# Sequence changes in a nanobody designed against a bacterial BrnT family toxin

Target, a BrnT family toxin: MVYKGRQITFEEACSTFFDDYAVTIEDIGHYDEQRLLTTGMSKDFRLLTVVWVESNDTFRLITAFEPTKDQQRRYEYAKRNS

Starting binder, a 119-residue nanobody (VHH): QVKLEESGGGLVQAGRSLRLSCAASEHISSLGLIGWFRQAPGKERESVAVIIQKLGLSSYADSVKGRFTISRDNAKKTLYLQMNSLKPEDTAVYYCAAMSRRNGGDFSWGQGTQVTVSS

Computed backbone of the complex, before any changes:
Amino acid sequence: MVYKGRQITFEEACSTFFDDYAVTIEDIGHYDEQRLLTTGMSKDFRLLTVVWVESNDTFRLITAFEPTKDQQRRYEYAKRNS
Amino acid sequence: QVKLEESGGGLVQAGRSLRLSCAASEHISSLGLIGWFRQAPGKERESVAVIIQKLGLSSYADSVKGRFTISRDNAKKTLYLQMNSLKPEDTAVYYCAAMSRRNGGDFSWGQGTQVTVSS
């Protein structure tokens, strides 16, 4: 699976959820569904932001990409103050 | 490194059901991700169904949603895949795979079990 011209596998995107320092916020965009943004360190040692939706007992990945500077700062701040 | 061993594959007619099992060397709840992947001849391996323990949620490939169900039995250290309404395009080697939180996210893979769906 390729996101934004870079190879980010489904597995690598999922691995961000294992980062105890991962930060999840609600994406208050103009969508019909409640999207979530998780920024965390992947199994391949790069910081990723993953966009996903929770529905009942399931989740669905929408996309993943390199974090914005604001997302990276939020992650670093949360990690330092954990 | 967790050890994984799949079983339950075989030859089955289209429209029928099959249940795969994956025996793990440790409790399923201690793994960050565990799930089923498959690879058909000449194709890349794809995720079929996964559980992410921290979320308590499962994800399914679109091609199997509504037909396949992933489940676990932590006491038996076993992961299951219930495959209903099988189609010839489900023919593949099915792998159990897990990713441990403590090992930097390295994947552990089983040896695979062949599922062949005939028309």

The target site combined a helical face (Phe10, Glu11, Cys14, Ser15, Phe17, Phe18), strand residues including Trp52, Glu54, Thr58 and Phe59, and the charged loop residues Asp19, Asp20, Lys43 and Asp57. The starting binder's CDR2 paired with the target backbone at Asp57 and Phe59, while its CDR1, CDR3 and framework covered the helical face. Residues were numbered sequentially along each chain, not by an antibody scheme. All structures and binding outcomes were computed rather than measured.

(1) Once S58T and G105Y were introduced, the binder was predicted to bind about as before. Binder Thr58 kept the serine's main-chain hydrogen bonds with target Asp57 and Phe59, which need no particular side chain. In CDR3, Tyr105 rested against target Lys43, which glycine had only grazed. The starting design remained the parent sequence, the best design so far and the basis of the next mutant.

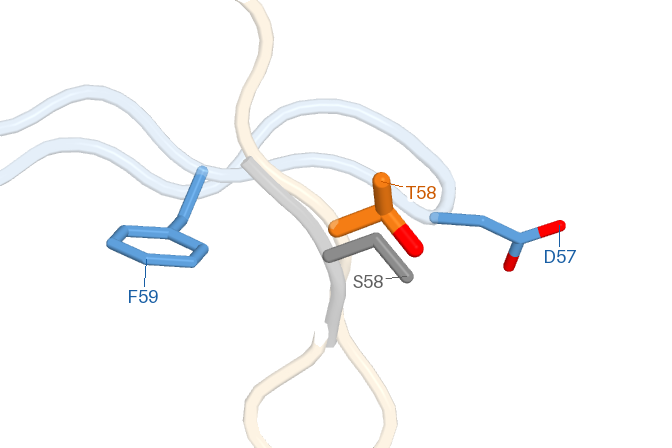
S58T beside target Asp57 and Phe59, with the old side chain in gray, the new one in orange and target residues in blue. The close-ups each come from a single predicted structure, whose polar contacts are dashed; a bond that most other predictions lack is treated as absent in the text.

(2) I52N gave a better predicted binder. In CDR2, Ile52 had lain against target Cys14, Phe17 and Phe59, whereas Asn52 met Phe18 and Phe59. Binder Val50 gained contact with target Phe59, and binder Lys54 with target Phe18, although hydrogen bonds to target Asp19 and Asp57 were lost. The asparagine may have let CDR2 settle better on the aromatic patch. This mutant became the parent sequence.

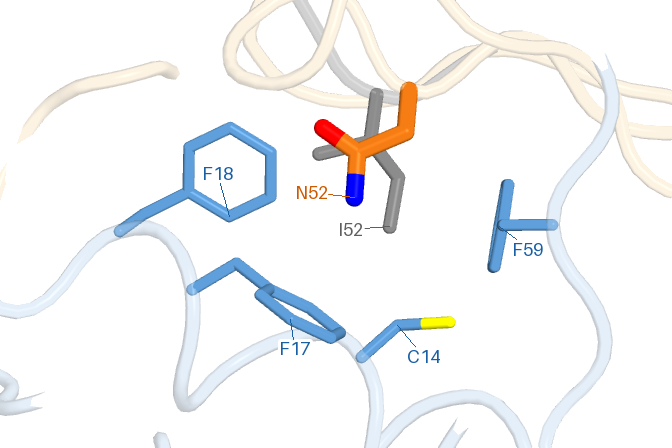
I52N with target Cys14, Phe17, Phe18 and Phe59.

(3) Against the parent sequence, V50G lost heavily on predicted binding. Binder Val50 had touched target Phe10 and Phe59, and the mutant could not be placed reliably on the target. Removing the side chain probably left a hydrophobic gap, and glycine may also have loosened CDR2. Valine was retained.

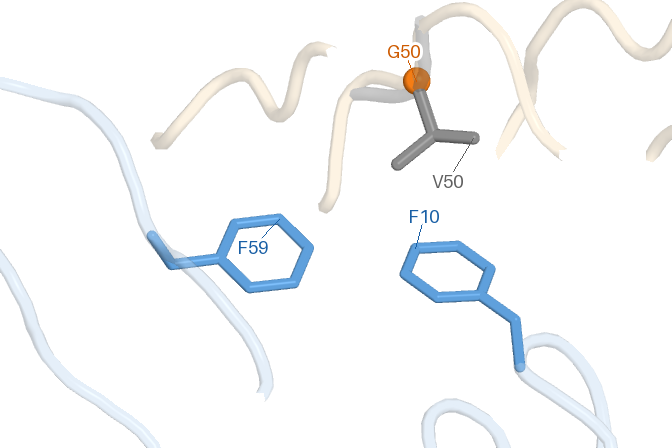
V50G, laid onto the earlier design's pose, with target Phe10 and Phe59.

(4) S58T with S59D was predicted to leave the binder far less able to bind. Both binder serines had hydrogen-bonded to the backbone of target Phe59, and no dependable complex emerged for the mutant. A carboxylate beside this hydrophobic residue was a plausible cause, although S59D was not tested alone. Neither change was kept.

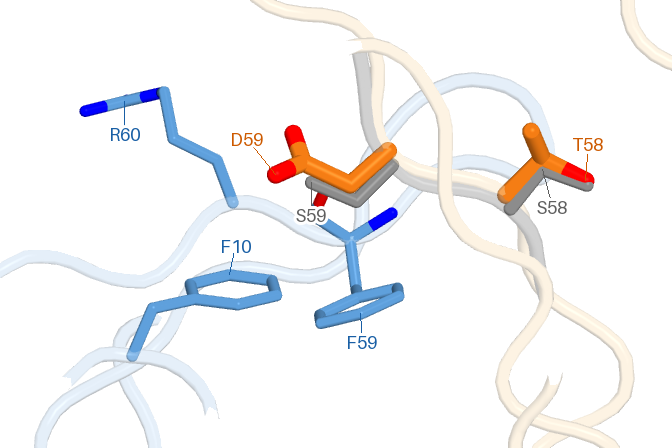
S59D and S58T with target Phe10, Phe59 and Arg60.

(5) With L33Q and G104Y applied, computed binding was greatly reduced. In CDR1, Gln33 kept the leucine's contact with target Phe18 but lost Cys14. Binder Gly104 had only skimmed target Phe45, while Tyr104 reached target Lys43 and hydrogen-bonded to the backbone of Phe18, Asp19 and Asp20. Burying a polar glutamine or accommodating the tyrosine may have cost more than these bonds returned. Both were discarded.

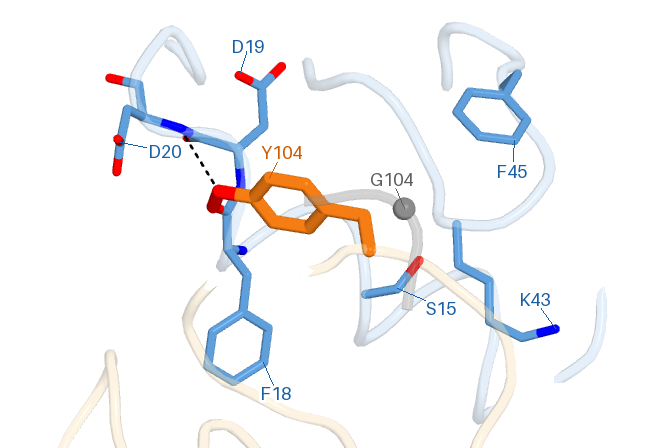
G104Y with target Ser15, Phe18, Asp19, Asp20, Lys43 and Phe45.

(6) Introducing S59F and F107Y sharply lowered predicted affinity. The binder's new Phe59 lay against target Phe10 and Phe59 but could not make the serine's hydrogen bond, and binder Val50 lost contact with target Phe59. Binder Tyr107 kept the contacts with target Glu11 and Lys43 and added a hydrogen bond to the Glu11 backbone. Crowding at binder position 59 was one possible explanation. The pair was dropped.

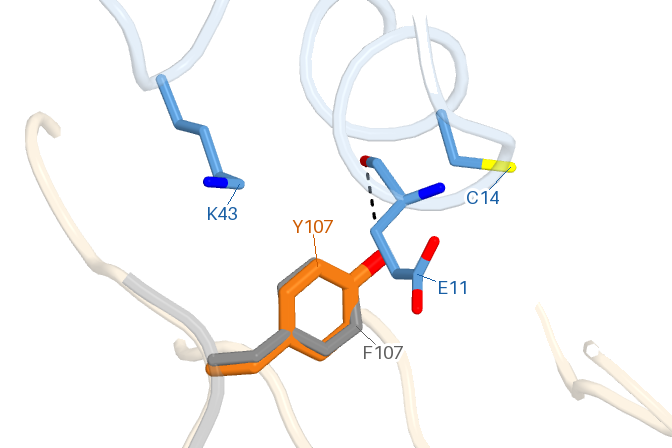
F107Y with target Glu11, Cys14 and Lys43.

(7) Once D106N was made, the binder was expected to bind much more loosely. In CDR3, Asp106 had made no persistent target contact, and Asn106 merely brushed target Lys43. Binder Arg101 gained a salt bridge with target Asp20, while binder Asn52 and Phe107 lost contact with target Phe18 and Lys43, respectively. These shifts did not readily explain so large a loss. The parent sequence stood.

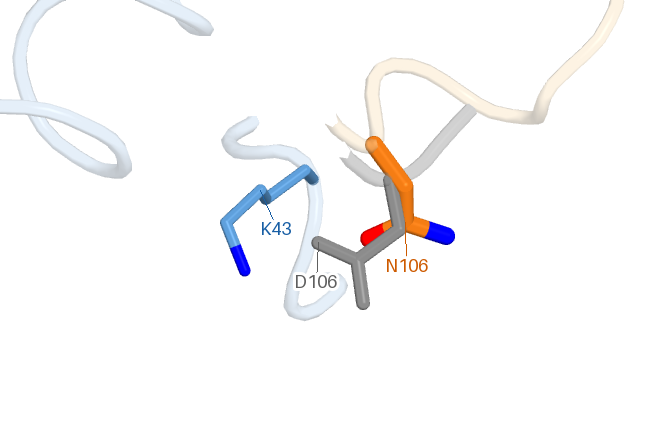
D106N with target Lys43.

(8) L57K with S58T produced essentially no change in predicted binding. Binder Lys57 preserved the leucine's packing on target Glu54, Asp57, Thr58 and Phe59, adding a salt bridge to Glu54 and hydrogen bonds to the Ser55 and Asn56 backbone. Binder Thr58 regained the main-chain bond with target Asp57. The cost of stripping water from these polar groups may have offset the gains. Neither change was carried forward.

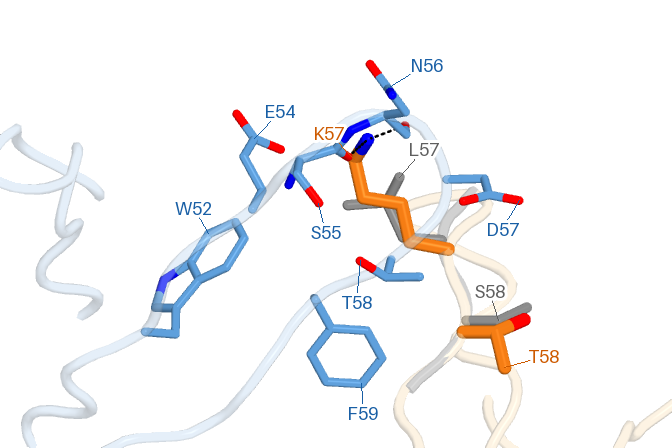
L57K and S58T with target Trp52 and Glu54 through Phe59.

(9) Against the parent sequence, K54R roughly tied on modelled binding. Binder Arg54 stayed against target Phe18 but exchanged the lysine's hydrogen bond to the target Phe17 backbone for a salt bridge with Asp20, apparently an even trade. Lysine was retained.

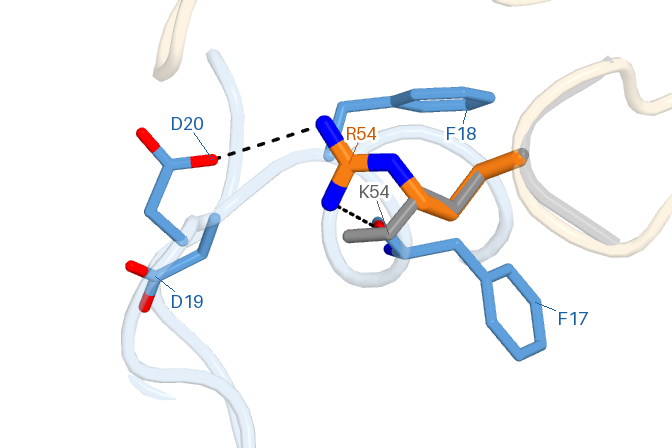
K54R with target Phe17, Phe18, Asp19 and Asp20.

(10) S58T with D106Q was predicted to leave the binder less able to bind. Binder Thr58 again paired with target Asp57, and binder Gln106, unlike aspartate, reached target Lys43. Further contacts formed with target Asp20 and Glu11, but binder Val50 and Leu55 both parted from target Phe59. The lost hydrophobic packing may have mattered more, and the mutant was set aside.

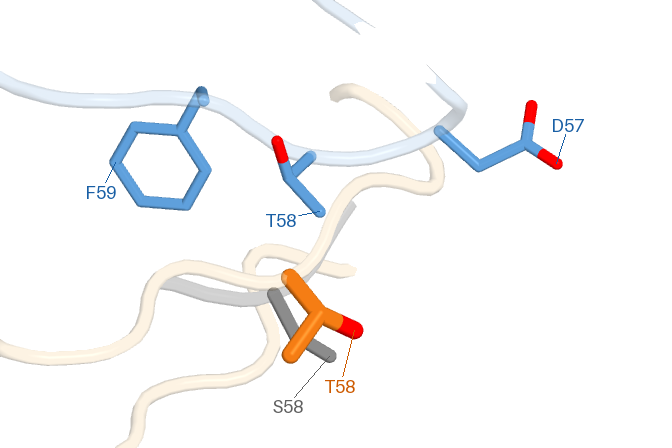
S58T with target Asp57, Thr58 and Phe59.

(11) With G32T and L57I applied, predicted binding was severely reduced. Binder Gly32 had lightly touched target Phe18, and binder Leu57 had spanned target Glu54, Asp57, Thr58 and Phe59. The mutant had no trustworthy binding geometry. Either β-branched side chain could have strained its loop, and neither was kept.

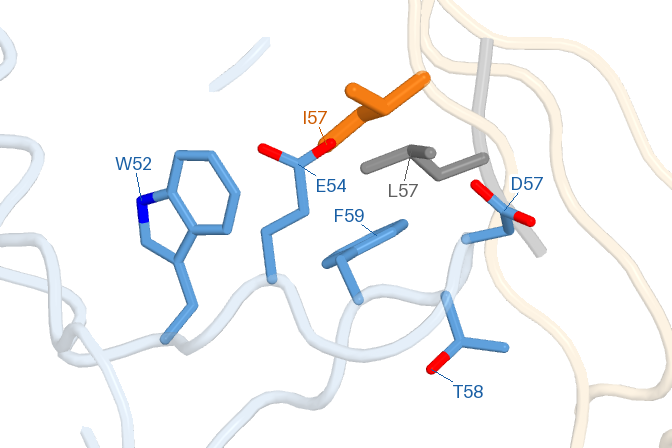
L57I with target Trp52, Glu54, Asp57, Thr58 and Phe59.

(12) Introducing L55I and G105R raised predicted affinity. Binder Ile55 kept the leucine's contacts with target Phe17, Trp52 and Phe59. Where glycine had scarcely reached target Lys43, binder Arg105 lay along target Phe18 and Lys43 and hydrogen-bonded to the backbone of Ser15, Met41 and Ser42. Arginine's length and multiple donors suit backbone carbonyls, although its contribution was not isolated. Both changes entered the parent sequence.

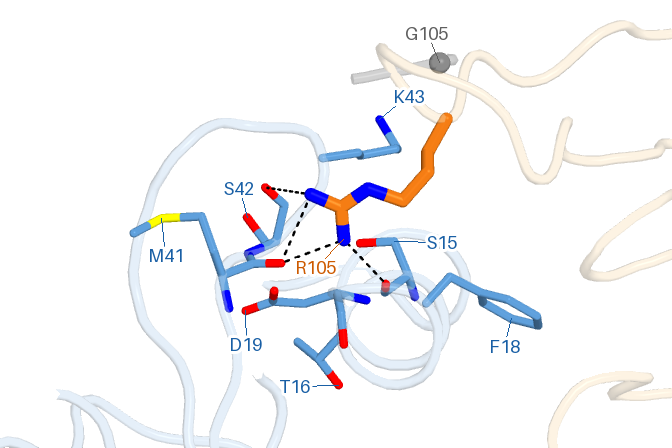
G105R with target Ser15, Phe18, Met41, Ser42 and Lys43.

(13) Once N52I and G104E were made, the binder was predicted to bind far more loosely. Binder Ile52 returned to target Cys14 and Phe17 and left Phe18, while binder Glu104 found no lasting partner. Binder Lys54 gave up target Phe17 and Phe18 for a salt bridge with Asp20, and binder Arg105 lost its bond to target Ser15. The result agreed with mutant 2, but the added negative charge could also have contributed. Both changes were rejected.

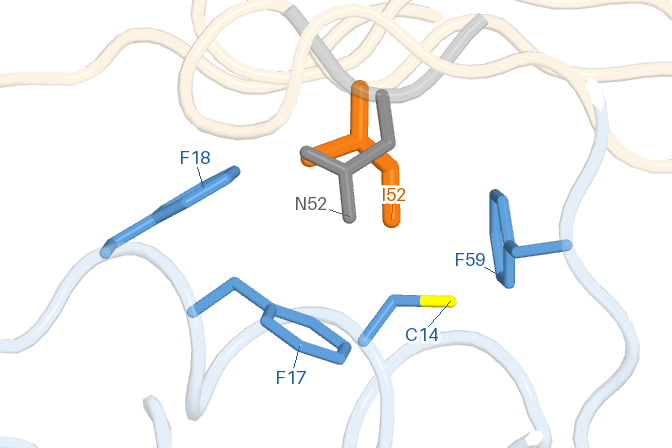
N52I with target Cys14, Phe17, Phe18 and Phe59.

(14) D106N, repeated on the newer parent sequence, gave no appreciable change in predicted binding. Neither aspartate nor asparagine engaged the target consistently. The contrast with mutant 7 suggested that the effect depended on context, perhaps on the adjacent binder Arg105. The change was not adopted.

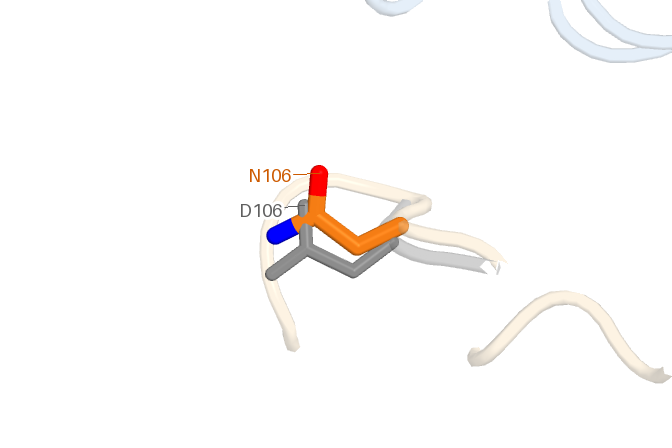
D106N, with no target residue close enough to be drawn.

(15) Against the parent sequence, N52T lost by a wide margin on predicted binding. Binder Asn52 had contacted target Phe18 and Phe59, and the mutant yielded no reliable complex. Polarity alone was evidently insufficient. Threonine and isoleucine both branch at the β-carbon, a shape that may fit poorly here. Asparagine was retained.

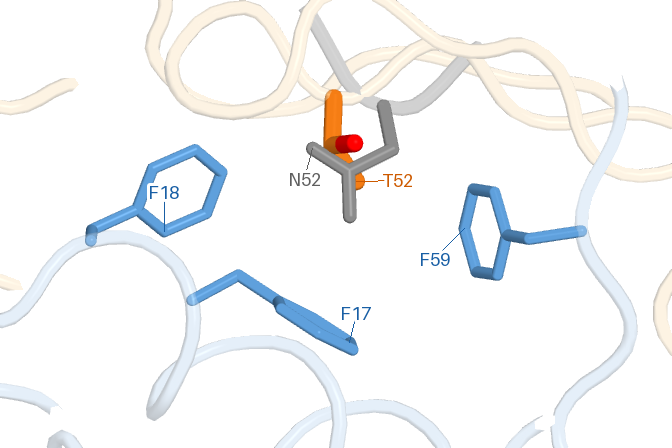
N52T with target Phe17, Phe18 and Phe59.

(16) L33I with D106N was predicted to leave the binder better able to bind. Binder Ile33 touched target Cys14 and Phe18, where leucine had reached only Cys14, and binder Asn106 now hydrogen-bonded to target Lys43. Binder Met99 and Arg101 gained contacts on the helical face, while binder Phe37 and Val50 lost some packing. Because D106N alone had been neutral on this parent sequence, the gain appeared to require L33I, alone or in cooperation with it. Both changes were carried forward.

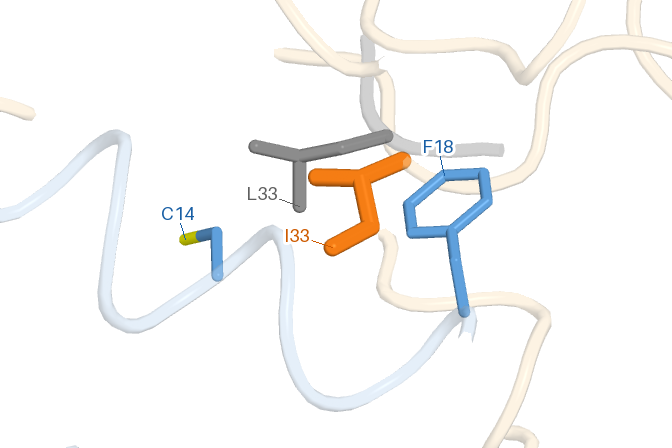
L33I with target Cys14 and Phe18.

(17) With I33L and R105Y applied, computed binding was roughly maintained. Binder Leu33 held both target Cys14 and Phe18, whereas binder Tyr105 kept only Phe18 and lost the arginine's hydrogen bonds. In possible compensation, binder Val50 regained target Phe10 and Phe59, and binder Ser59 bonded again to the target Phe59 backbone. The parent sequence was unchanged.

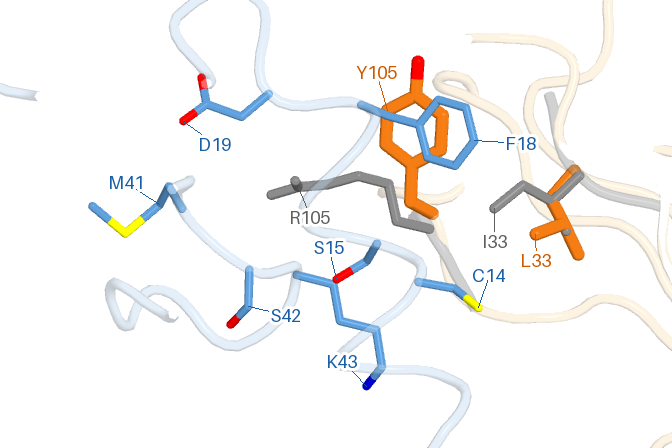
R105Y and I33L with target Cys14, Ser15, Phe18, Met41, Ser42 and Lys43.

Mutant 16 was the best design overall. It carried L33I, I52N, L55I, G105R and D106N, gave a confidently modelled interface, and was predicted to bind far better than the starting binder.

Final sequence: QVKLEESGGGLVQAGRSLRLSCAASEHISSLGIIGWFRQAPGKERESVAVINQKIGLSSYADSVKGRFTISRDNAKKTLYLQMNSLKPEDTAVYYCAAMSRRNGRNFSWGQGTQVTVSS

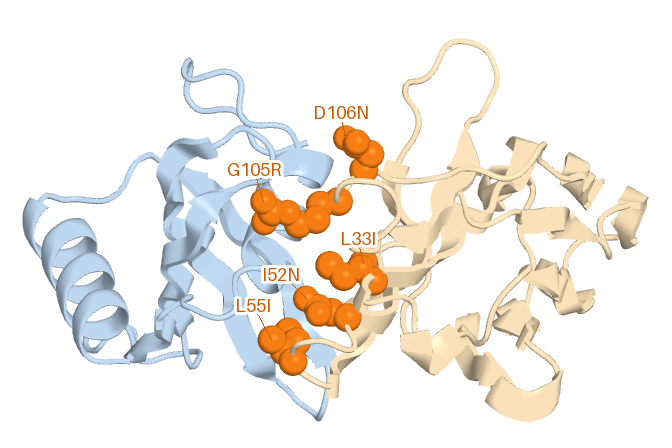
The whole final complex, with the target in pale blue, the binder in pale orange and side chains that differ from the start as orange spheres.

Overall, the predictions favored close packing on the target's aromatic residues, supported by hydrogen bonds to its backbone. In CDR2, this meant Asn52 against target Phe59, an aliphatic residue at 55 among target Phe17, Trp52 and Phe59, and main-chain pairing at 58. Val50 and Ser59 were best left in place, while binder position 54 accepted lysine or arginine, and 57 leucine or lysine. On the helical face, the predictions favored isoleucine or leucine at binder position 33 against target Cys14 and Phe18, alongside the unvaried binder Met99 and Phe107. They also favored a large residue at binder position 105 reaching target Phe18, with Asn106 acceptable only once that residue was present.

The predictions disfavored glycine at binder position 50 and β-branched residues at 52. On the weaker evidence of paired changes, they also disfavored aspartate or phenylalanine at 59, glutamine at 33 or 106, replacement of Gly104, and Thr32 with Ile57. Extra salt bridges to target Asp20 or Glu54 were not enough to improve predicted binding.